# Reading a minibinder interface on cobalamin adenosyltransferase

The starting design was a 94-residue minibinder modelled against a bacterial cobalamin adenosyltransferase. All structures and effects on binding described here were computed, not measured, and may be mistaken.

Target sequence: MVTLADARRVIAAAEQKAGEIGQPMNIAVADAGGNLVAHVRMDGAWMGSVDISIKKAWTSRAFDIATKDLAPLSQPGKDFFGIHASNDGRVMIFAGGIPLKRDGQVVGAIGVSGGSGKQDHEVAEAGAKAF

Starting binder: SNPGEEAAFQYFINLLEQNGIDTSGLDASNPDNLEDFLEALLEEDPEKYELAKELASQAARKLVSQGASVSGLRMMIFIYMVFKKVDEEKEARQ

Predicted structure:
């Protein structure tokens, strides 16, 4: 169960990391149903990354995998190529989504977008650690 | 339990049986046994382990091309990640 208090704590830790690396981000937290609980657009973060951050959280919860790990499975010639077109195009196949776990169970996800894949994943990791 | 996940895992189990792999250690309602099953298979019959991996690849490609549900695709991703984990753990021990 991802509460609003949980989401605010996760987002605050992710925002701090984004500030440390100098990359403004969109940060989203979804619950166990893949539904948005909270989203923050940091000042200067790209507007196009609002929807992407939300969809990274959804993707990570929908498939219980970090989107960084889904990416190499989904390239042309790989077994999951084409997954990005499924589910009305909601499946994000690049880094920045991480499942949120409690007692070994996935209960939600964080999604981060606005920088490089490495930066998005690092910010998402910082948020996930605070869960 | 999730019926779509169960159906996808049962599809994979059926592929294994159709190709001569004994699946008595697997239960479609309990995918958490897959890791132990694959570790045992790799130890006992590496050729059938590699065949199982090829069948998982075939299943994943089939489900993606057919536009399978979120739960079916999630299960196939889970199966793929278990194979990856088993492979990596064997390599780390050598």
């Amino acid at each position: 169960m991802v509460t609003l208090a949980d989401a605010r704590r996760v987002i605050a830790a992710a925002e701090q990391k984004a500030g440390e690396i100098g990359q403004p981000m969109n940060i989203a937290v979804a619950d166990a149903g893949g539904n948005l609980v909270a989203h923050v657009r940091m000042d200067g973060a790209w507007m196009g990354s609002v929807d992407i951050s939300i969809k990274k959280a959804w993707t990570s919860r929908a498939f219980d995998i970090a989107t960084k790990d889904l990416a190499p499975l989904s390239q042309p010639g790989k077994d999951f190529f084409g997954i990005h077109a499924s589910n009305d195009g909601r499946v994000m196949i690049f880094a920045g989504g991480i499942p949120l776990k409690r007692d070994g169970q996935v209960v939600g996800a964080i999604g981060v977008s606005g920088g490089s894949g490495k930066q998005d994943h690092e910010v998402a990791e910082a948020g996930a650690k605070a869960f | 339990s999730n019926p779509g996940e169960e159906a996808a895992f049962q599809y994979f189990i059926n592929l294994l049986e159709q190709n001569g792999i004994d699946t008595s250690g697997l239960d479609a309602s309990n995918p958490d046994n897959l890791e132990d099953f694959l570790e045992a298979l790799l130890e006992e019959d590496p050729e059938k382990y590699e065949l199982a991996k090829e069948l998982a690849s075939q299943a994943a490609r089939k489900l993606v091309s057919q536009g399978a549900s979120v739960s079916g695709l999630r299960m196939m991703i889970f199966i793929y990640m278990v194979f990856k984990k088993v492979d990596e753990e064997k390599e780390a021990r050598q």

The binder met the target with its third and fourth helices. From helix 3, Ser57 and Arg61 made polar contacts with the target's Asp79, while Ala60 and Val64 lay against the target's Phe80, in the same loop. From helix 4, Val70 rested on the target's Trp58 and Ala62, and Arg74 formed a salt bridge with the target's Asp64. The binder's Leu73, Met76, Ile77, Tyr80 and Met81 covered a hydrophobic patch that included the target's Phe63, Ile65, Leu73 and Phe80.

Each mutant was built on the running best and compared with it. Edits always refer to binder residues.

## 1. Arg61Lys/Tyr80Val

The predicted verdict on Arg61Lys/Tyr80Val was improved binding. Arg61 had formed a salt bridge with the target's Asp79 and a hydrogen bond to the backbone of its Gly77; lysine merely lay against Asp79. Valine kept the tyrosine's contact with the target's Phe80 but not with the target's Leu73, which the binder's Lys84 now reached. Losing polar bonds does not explain a gain, though a smaller residue at 80 may have let the helix settle better. Both edits were carried forward.

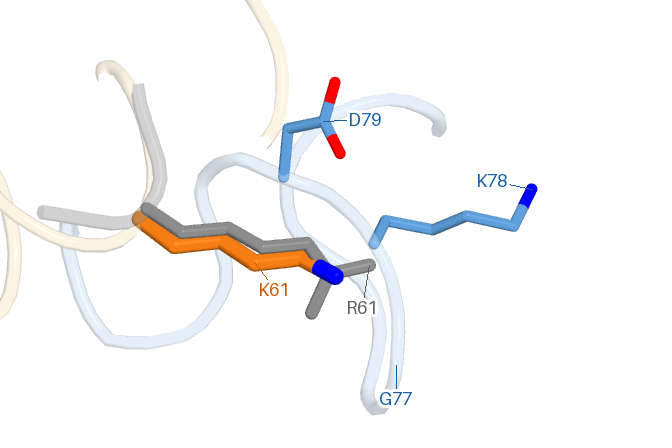
Arg61Lys beside the target's Gly77, Lys78 and Asp79, with the old side chain in gray, the new one in orange and target residues in blue. Here and below, any dashes link polar atoms that lie close in one sampled model; the text counts only contacts that most of the models share.

## 2. Val64Ala/Val70Thr

Taken together, Val64Ala/Val70Thr appeared to disfavor predicted binding strongly. Val64 had covered the target's Phe80 and Gly82, whereas alanine only grazed its Asp79. Threonine at 70 left the target's Trp58 and Ala62 for its Phe63. Threonine has nearly the shape of valine but swaps a methyl for a hydroxyl, so both edits plausibly weakened hydrophobic packing.

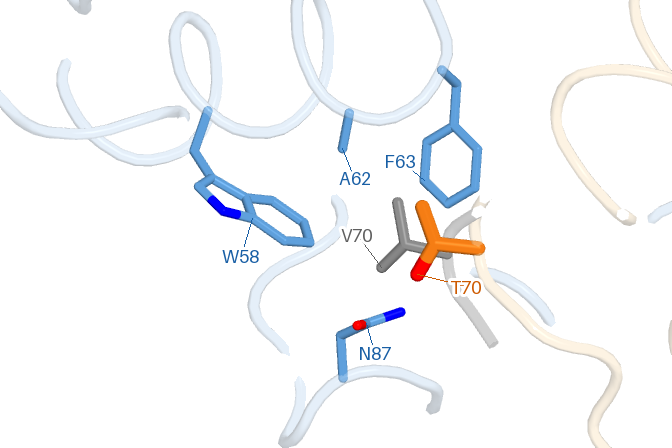
Val70Thr among the target's Trp58, Ala62, Phe63 and Asn87.

## 3. Lys61Arg/Arg74Tyr/Met81Asp/Lys84Thr

As for Lys61Arg/Arg74Tyr/Met81Asp/Lys84Thr, the binder was predicted to bind far worse, and it could not be placed reliably on the target. Tyrosine could not replace Arg74's salt bridge to the target's Asp64. Aspartate put a charge where Met81 had touched the target's hydrophobic Ile65 and Leu73, and threonine shortened another side chain that had reached that leucine. Any of these could have contributed.

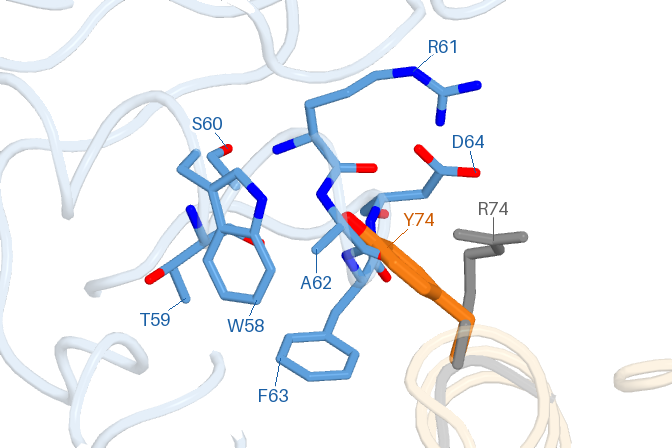
Arg74Tyr, laid onto the earlier design's pose, near the target's Arg61, Ala62, Phe63 and Asp64.

## 4. Asp45Ser/Lys90His

Asp45Ser/Lys90His appeared inconsequential for predicted binding. Position 45 lay in a loop and position 90 near the end of helix 4, and neither made lasting contact with the target before or after. The running best stayed as it was.

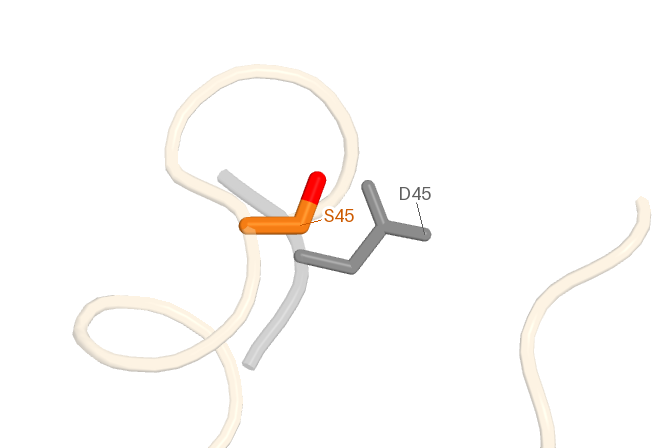
Asp45Ser, with no target residue near enough to be drawn.

## 5. Leu63Phe/Leu73Ile

With Leu63Phe/Leu73Ile, the modelled association with the target seemed to improve. The binder's Leu73 had touched the target's Phe63 and Ile83; isoleucine instead spanned the target's Phe63 and Phe80, and the binder's Val70 also gained contact with that Phe63. Branching closer to the backbone may have suited the space between the two rings. The binder's residue 63 had no steady target contact in either form, but an indirect contribution could not be excluded. Both edits joined the running best.

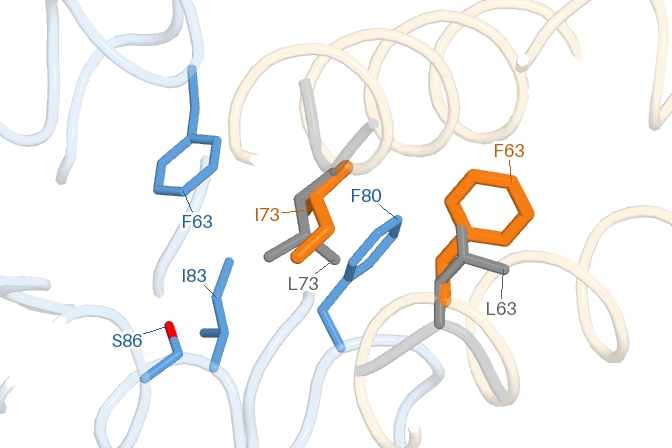
Leu73Ile and Leu63Phe, shown with the target's Phe63, Phe80 and Ile83.

## 6. Lys61Glu/Met76Glu

With Lys61Glu/Met76Glu in place, the binder was predicted to underperform the running best by a wide margin. Both glutamates kept their predecessors' neighbors, but the chemistry changed. Glu61 brought a negative charge up to the target's Asp79, and Glu76 laid a charged side chain on the target's Phe80 in place of a hydrophobic one. Repulsion and the cost of shielding a carboxylate from water were the likely penalties.

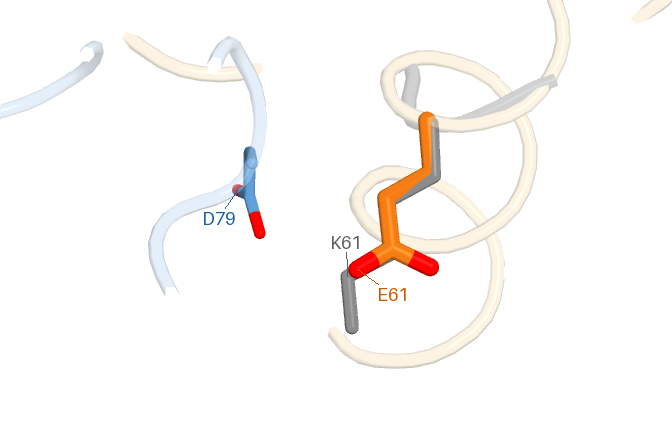
Lys61Glu next to the target's Asp79.

## 7. Lys61Glu/Ile73Val

The computed verdict on Lys61Glu/Ile73Val was reduced binding. Glu61 again faced the like charge of the target's Asp79. Valine still touched the target's Phe63 and Phe80, with one carbon fewer to fill the space. The loss was milder than in the previous mutant, which shared Lys61Glu, suggesting that a charge at 76 cost more than a trim at 73.

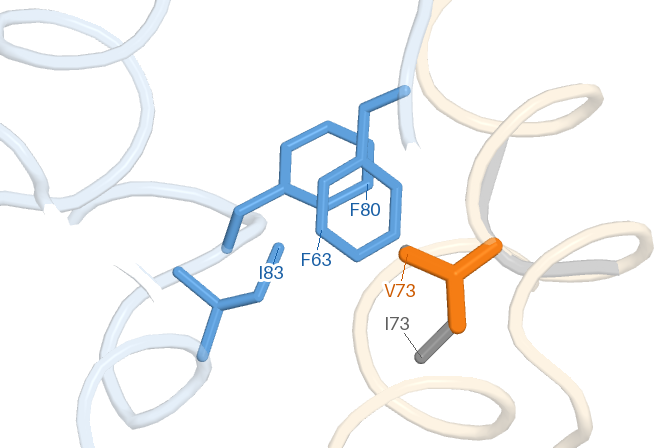
Ile73Val with the target's Phe63, Phe80 and Ile83.

## 8. Val70Tyr/Ile73Val

As a pair, Val70Tyr/Ile73Val appeared to weigh heavily against predicted binding. Tyrosine kept contact with the target's Ala62 and Phe63 but lost its Trp58, while valine at 73 kept both phenylalanine partners. Since Ile73Val had also been part of a less damaging mutant, suspicion fell on the tyrosine, probably too bulky for the place Val70 had filled.

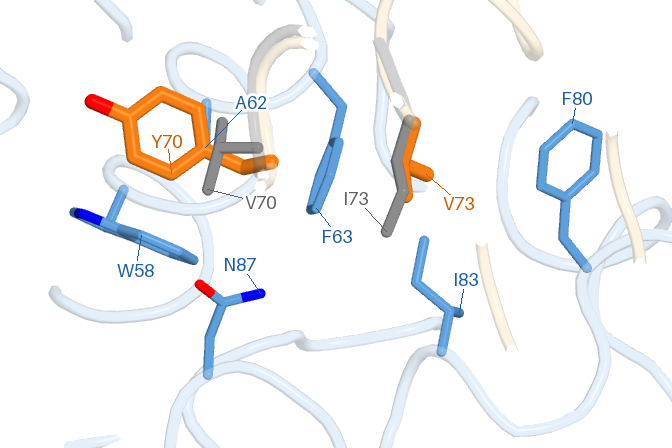
Val70Tyr and Ile73Val near the target's Trp58, Ala62, Phe63 and Phe80.

## 9. Val70Thr/Arg74Tyr

As for Val70Thr/Arg74Tyr, the binder ended up binding much worse in the prediction. Thr70 gained a hydrogen bond to the target's Asn87 but let go of its Trp58 and Ala62. Tyr74 hydrogen-bonded to the target's Asp64, replacing both the salt bridge and arginine's bond to the backbone of the target's Ala62. The new hydrogen bonds apparently did not repay what was lost. A polar group already bonds well with water, so finding it a partner may gain little.

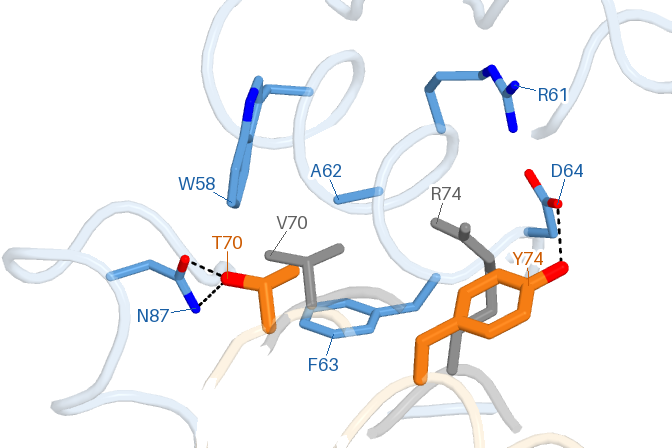
Arg74Tyr and Val70Thr with the target's Trp58, Ala62, Phe63, Asp64 and Asn87.

## 10. Arg74Val/Met81Gln

Arg74Val/Met81Gln appeared severely detrimental to predicted binding, leaving no trustworthy model of the complex. Valine had neither the reach nor the charge to pair with the target's Asp64. Met81 had only brushed the target's Leu73 in the running best, so the loss of arginine seemed the likelier cause, although the two edits were not separated.

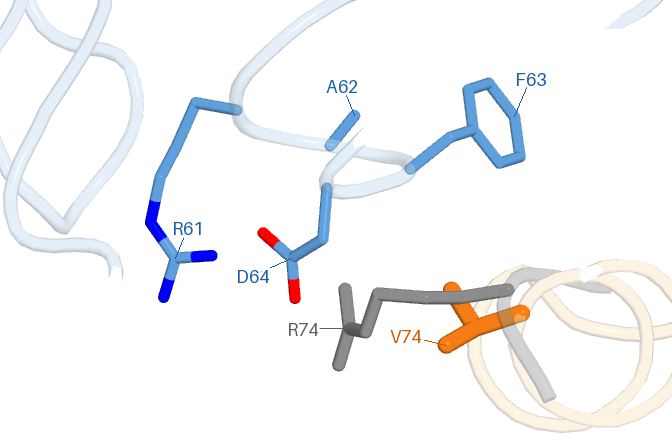
Arg74Val by the target's Arg61, Ala62, Phe63 and Asp64.

## 11. Ala60Leu/Arg74Ala

With Ala60Leu/Arg74Ala, the modelled association seemed to deteriorate sharply, and the binder's position became uncertain. Alanine at 74 removed the group that had bonded to the target's Asp64 and Ala62, and most of the chain that had lain on its Phe63. Ala60 had already been touching the target's Phe80, so leucine may have crowded that ring.

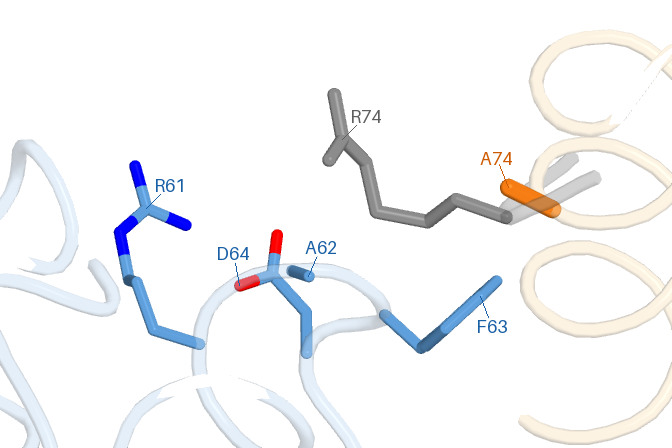
Arg74Ala beside the target's Arg61, Ala62, Phe63 and Asp64.

## 12. Glu35Lys/Ser65Ala/Gly72Ser/Lys90Phe

With Glu35Lys/Ser65Ala/Gly72Ser/Lys90Phe in place, the binder was predicted to outperform the running best. None of these positions touched the target consistently, before or after, so contacts offered no explanation. Alanine favors a helix more than serine does, and serine more than glycine, so helices 3 and 4 may have been steadied. All four edits were retained, with none singled out for credit.

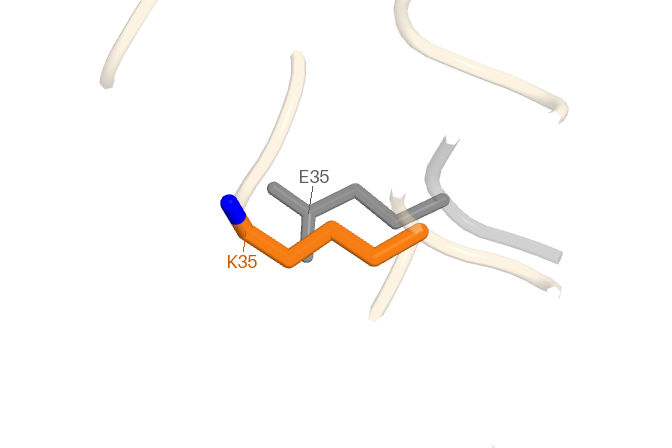
Glu35Lys, with no target residue close enough to appear.

## 13. Lys61Tyr/Val70Trp/Ile77Tyr/Lys84Val

The predicted verdict on Lys61Tyr/Val70Trp/Ile77Tyr/Lys84Val was greatly reduced binding, with no dependable placement of the binder. Val70 and Ile77 had both fitted against the target's aromatic rings, Ile77 against Phe63 and Phe80, and large replacements probably lacked room. The mutant also gave up the lysines beside the target's Asp79 and Leu73, so the blame could not be apportioned.

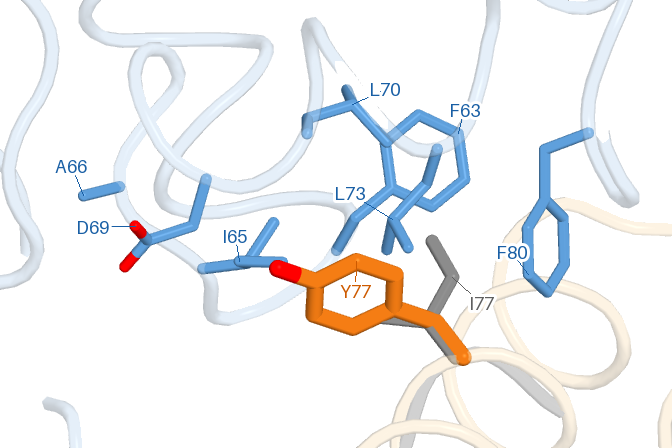
Ile77Tyr, superimposed on the earlier design's pose, among the target's Phe63, Ile65, Leu70, Leu73 and Phe80.

## 14. Arg74Leu/Met76Phe

Considered jointly, Arg74Leu/Met76Phe appeared very unfavorable to predicted binding. Leucine still lay against the target's Phe63 and Asp64, but lost the salt bridge and the backbone hydrogen bond. Phenylalanine kept methionine's contact with the target's Phe80. Packing alone thus seemed insufficient at 74, even though leucine removed a like charge from beside the target's Arg61. The rigid ring at 76 may have added its own cost.

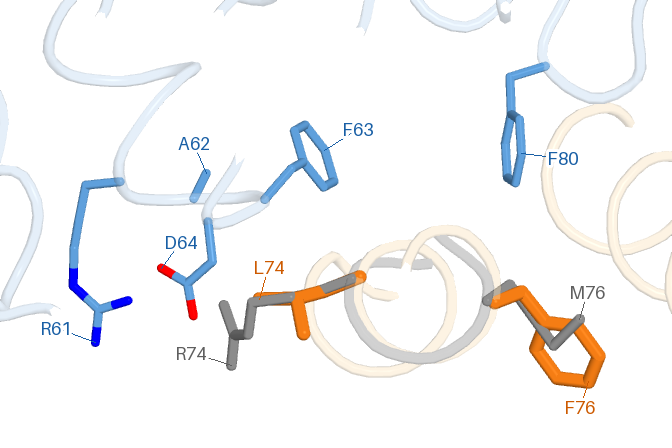
Arg74Leu and Met76Phe with the target's Arg61, Phe63, Asp64 and Phe80.

## 15. Leu51Glu/Lys61Arg/Ile73Leu/Val80His

As for Leu51Glu/Lys61Arg/Ile73Leu/Val80His, the binder was expected to bind far worse. Position 51 stayed off the interface, while the others roughly restored the starting arrangement. Arg61 regained its bonds to the target's Asp79 and Gly77, leucine at 73 traded the target's Phe80 for its Ile83, and histidine touched the target's Leu73 and Phe80, as tyrosine had.

Meanwhile, the binder's Val70 lost the target's Phe63, Arg74 lost its backbone hydrogen bond, and Lys84 lost the target's Leu73. The fit along helix 4 seemed to matter more than the recovered salt bridge.

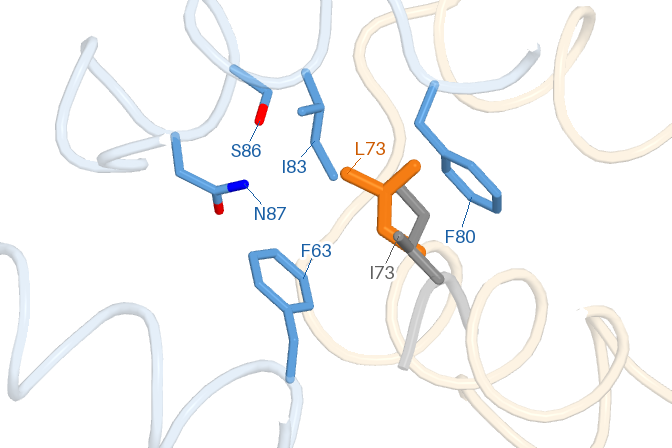
Ile73Leu near the target's Phe63, Phe80 and Ile83.

## 16. Ala60Met/Lys61Glu/Val70Ala/Arg74Glu

Ala60Met/Lys61Glu/Val70Ala/Arg74Glu appeared highly detrimental to computed binding, and no convincing complex emerged. On the earlier geometry, the glutamates would have faced the target's Asp79 and Asp64, both also negative. Methionine added bulk against the target's Phe80, and alanine removed bulk from beside its Trp58. Each was a plausible liability.

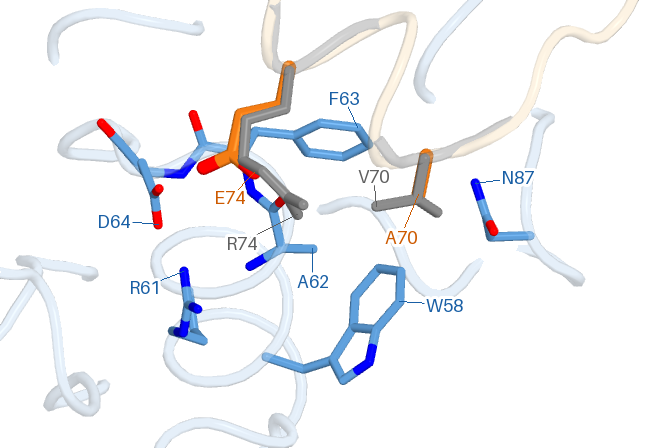
Arg74Glu and Val70Ala, laid onto the earlier design's pose, near the target's Trp58, Arg61, Phe63 and Asp64.

## 17. Val70Met/Ile77Trp

With Val70Met/Ile77Trp, the predicted association seemed to deteriorate greatly, and the binder's placement was again unresolved. Both new residues were hydrophobic, but both were larger than the compact, branched side chains that had met the target's Trp58, Phe63 and Phe80. This suggested that shape mattered here as well as hydrophobicity.

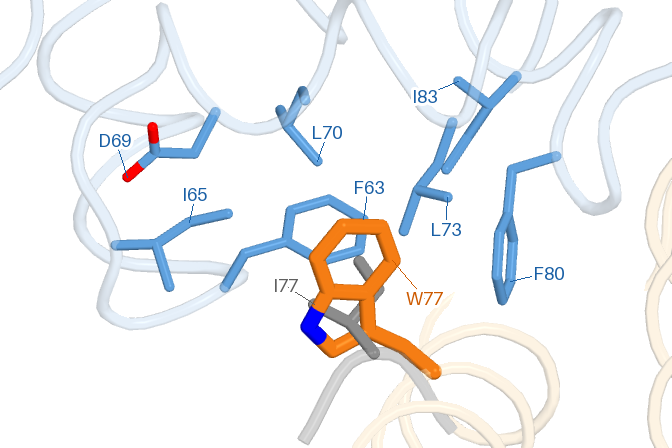
Ile77Trp among the target's Phe63, Ile65, Leu70, Leu73 and Phe80.

## 18. Lys61Met/Lys84Gln

With Lys61Met/Lys84Gln in place, the binder fell far short of the running best in predicted binding. Methionine still lay against the target's Asp79, but without a complementary charge. Glutamine, shorter than lysine, scarcely reached the target's Leu73. The loss was large for such modest changes in contact, and may partly have reflected the removal of two positive charges.

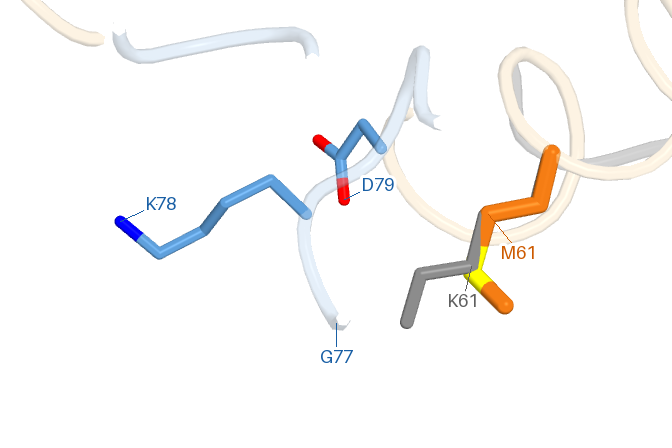
Lys61Met beside the target's Gly77, Lys78 and Asp79.

## The best design

Mutant 12 was the best overall, with a confidently modelled interface and far better predicted binding than the starting design. It carried Glu35Lys/Arg61Lys/Leu63Phe/Ser65Ala/Gly72Ser/Leu73Ile/Tyr80Val/Lys90Phe.

Final binder: SNPGEEAAFQYFINLLEQNGIDTSGLDASNPDNLKDFLEALLEEDPEKYELAKELASQAAKKFVAQGASVSSIRMMIFIVMVFKKVDEEFEARQ

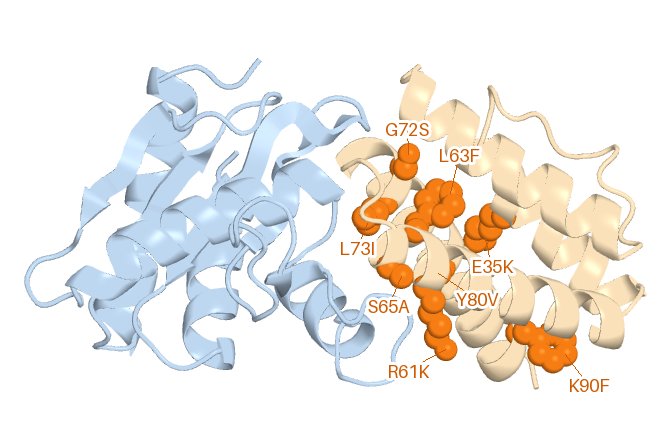
The whole final complex, with the target in pale blue, the binder in pale orange and side chains that differ from the start as orange spheres.

## What this target wants from a binder

Every mutant combined edits, so preferences at single positions remain inferences. The predictions favored closely fitted hydrophobic side chains over the target's Phe63 and Phe80: on the binder, alanine at 60, valine at 64 and 80, isoleucine at 73 and 77, and methionine at 76. They also favored the binder's Val70 beside the target's Trp58, and its Met81 and Lys84 against the target's Leu73.

Around this patch, the predictions favored positive charges facing the target's aspartates. The binder's Arg74 paired with the target's Asp64, and every mutant that replaced it fared far worse. Near the target's Asp79, the preferred design combined a hydrogen bond from Ser57 with lysine at 61.

The changes to avoid, on these predictions, were acidic residues at binder positions 61, 74, 76 and 81, added bulk at 60, 70, 77 and 80, and smaller or more polar replacements for the valines at 64 and 70.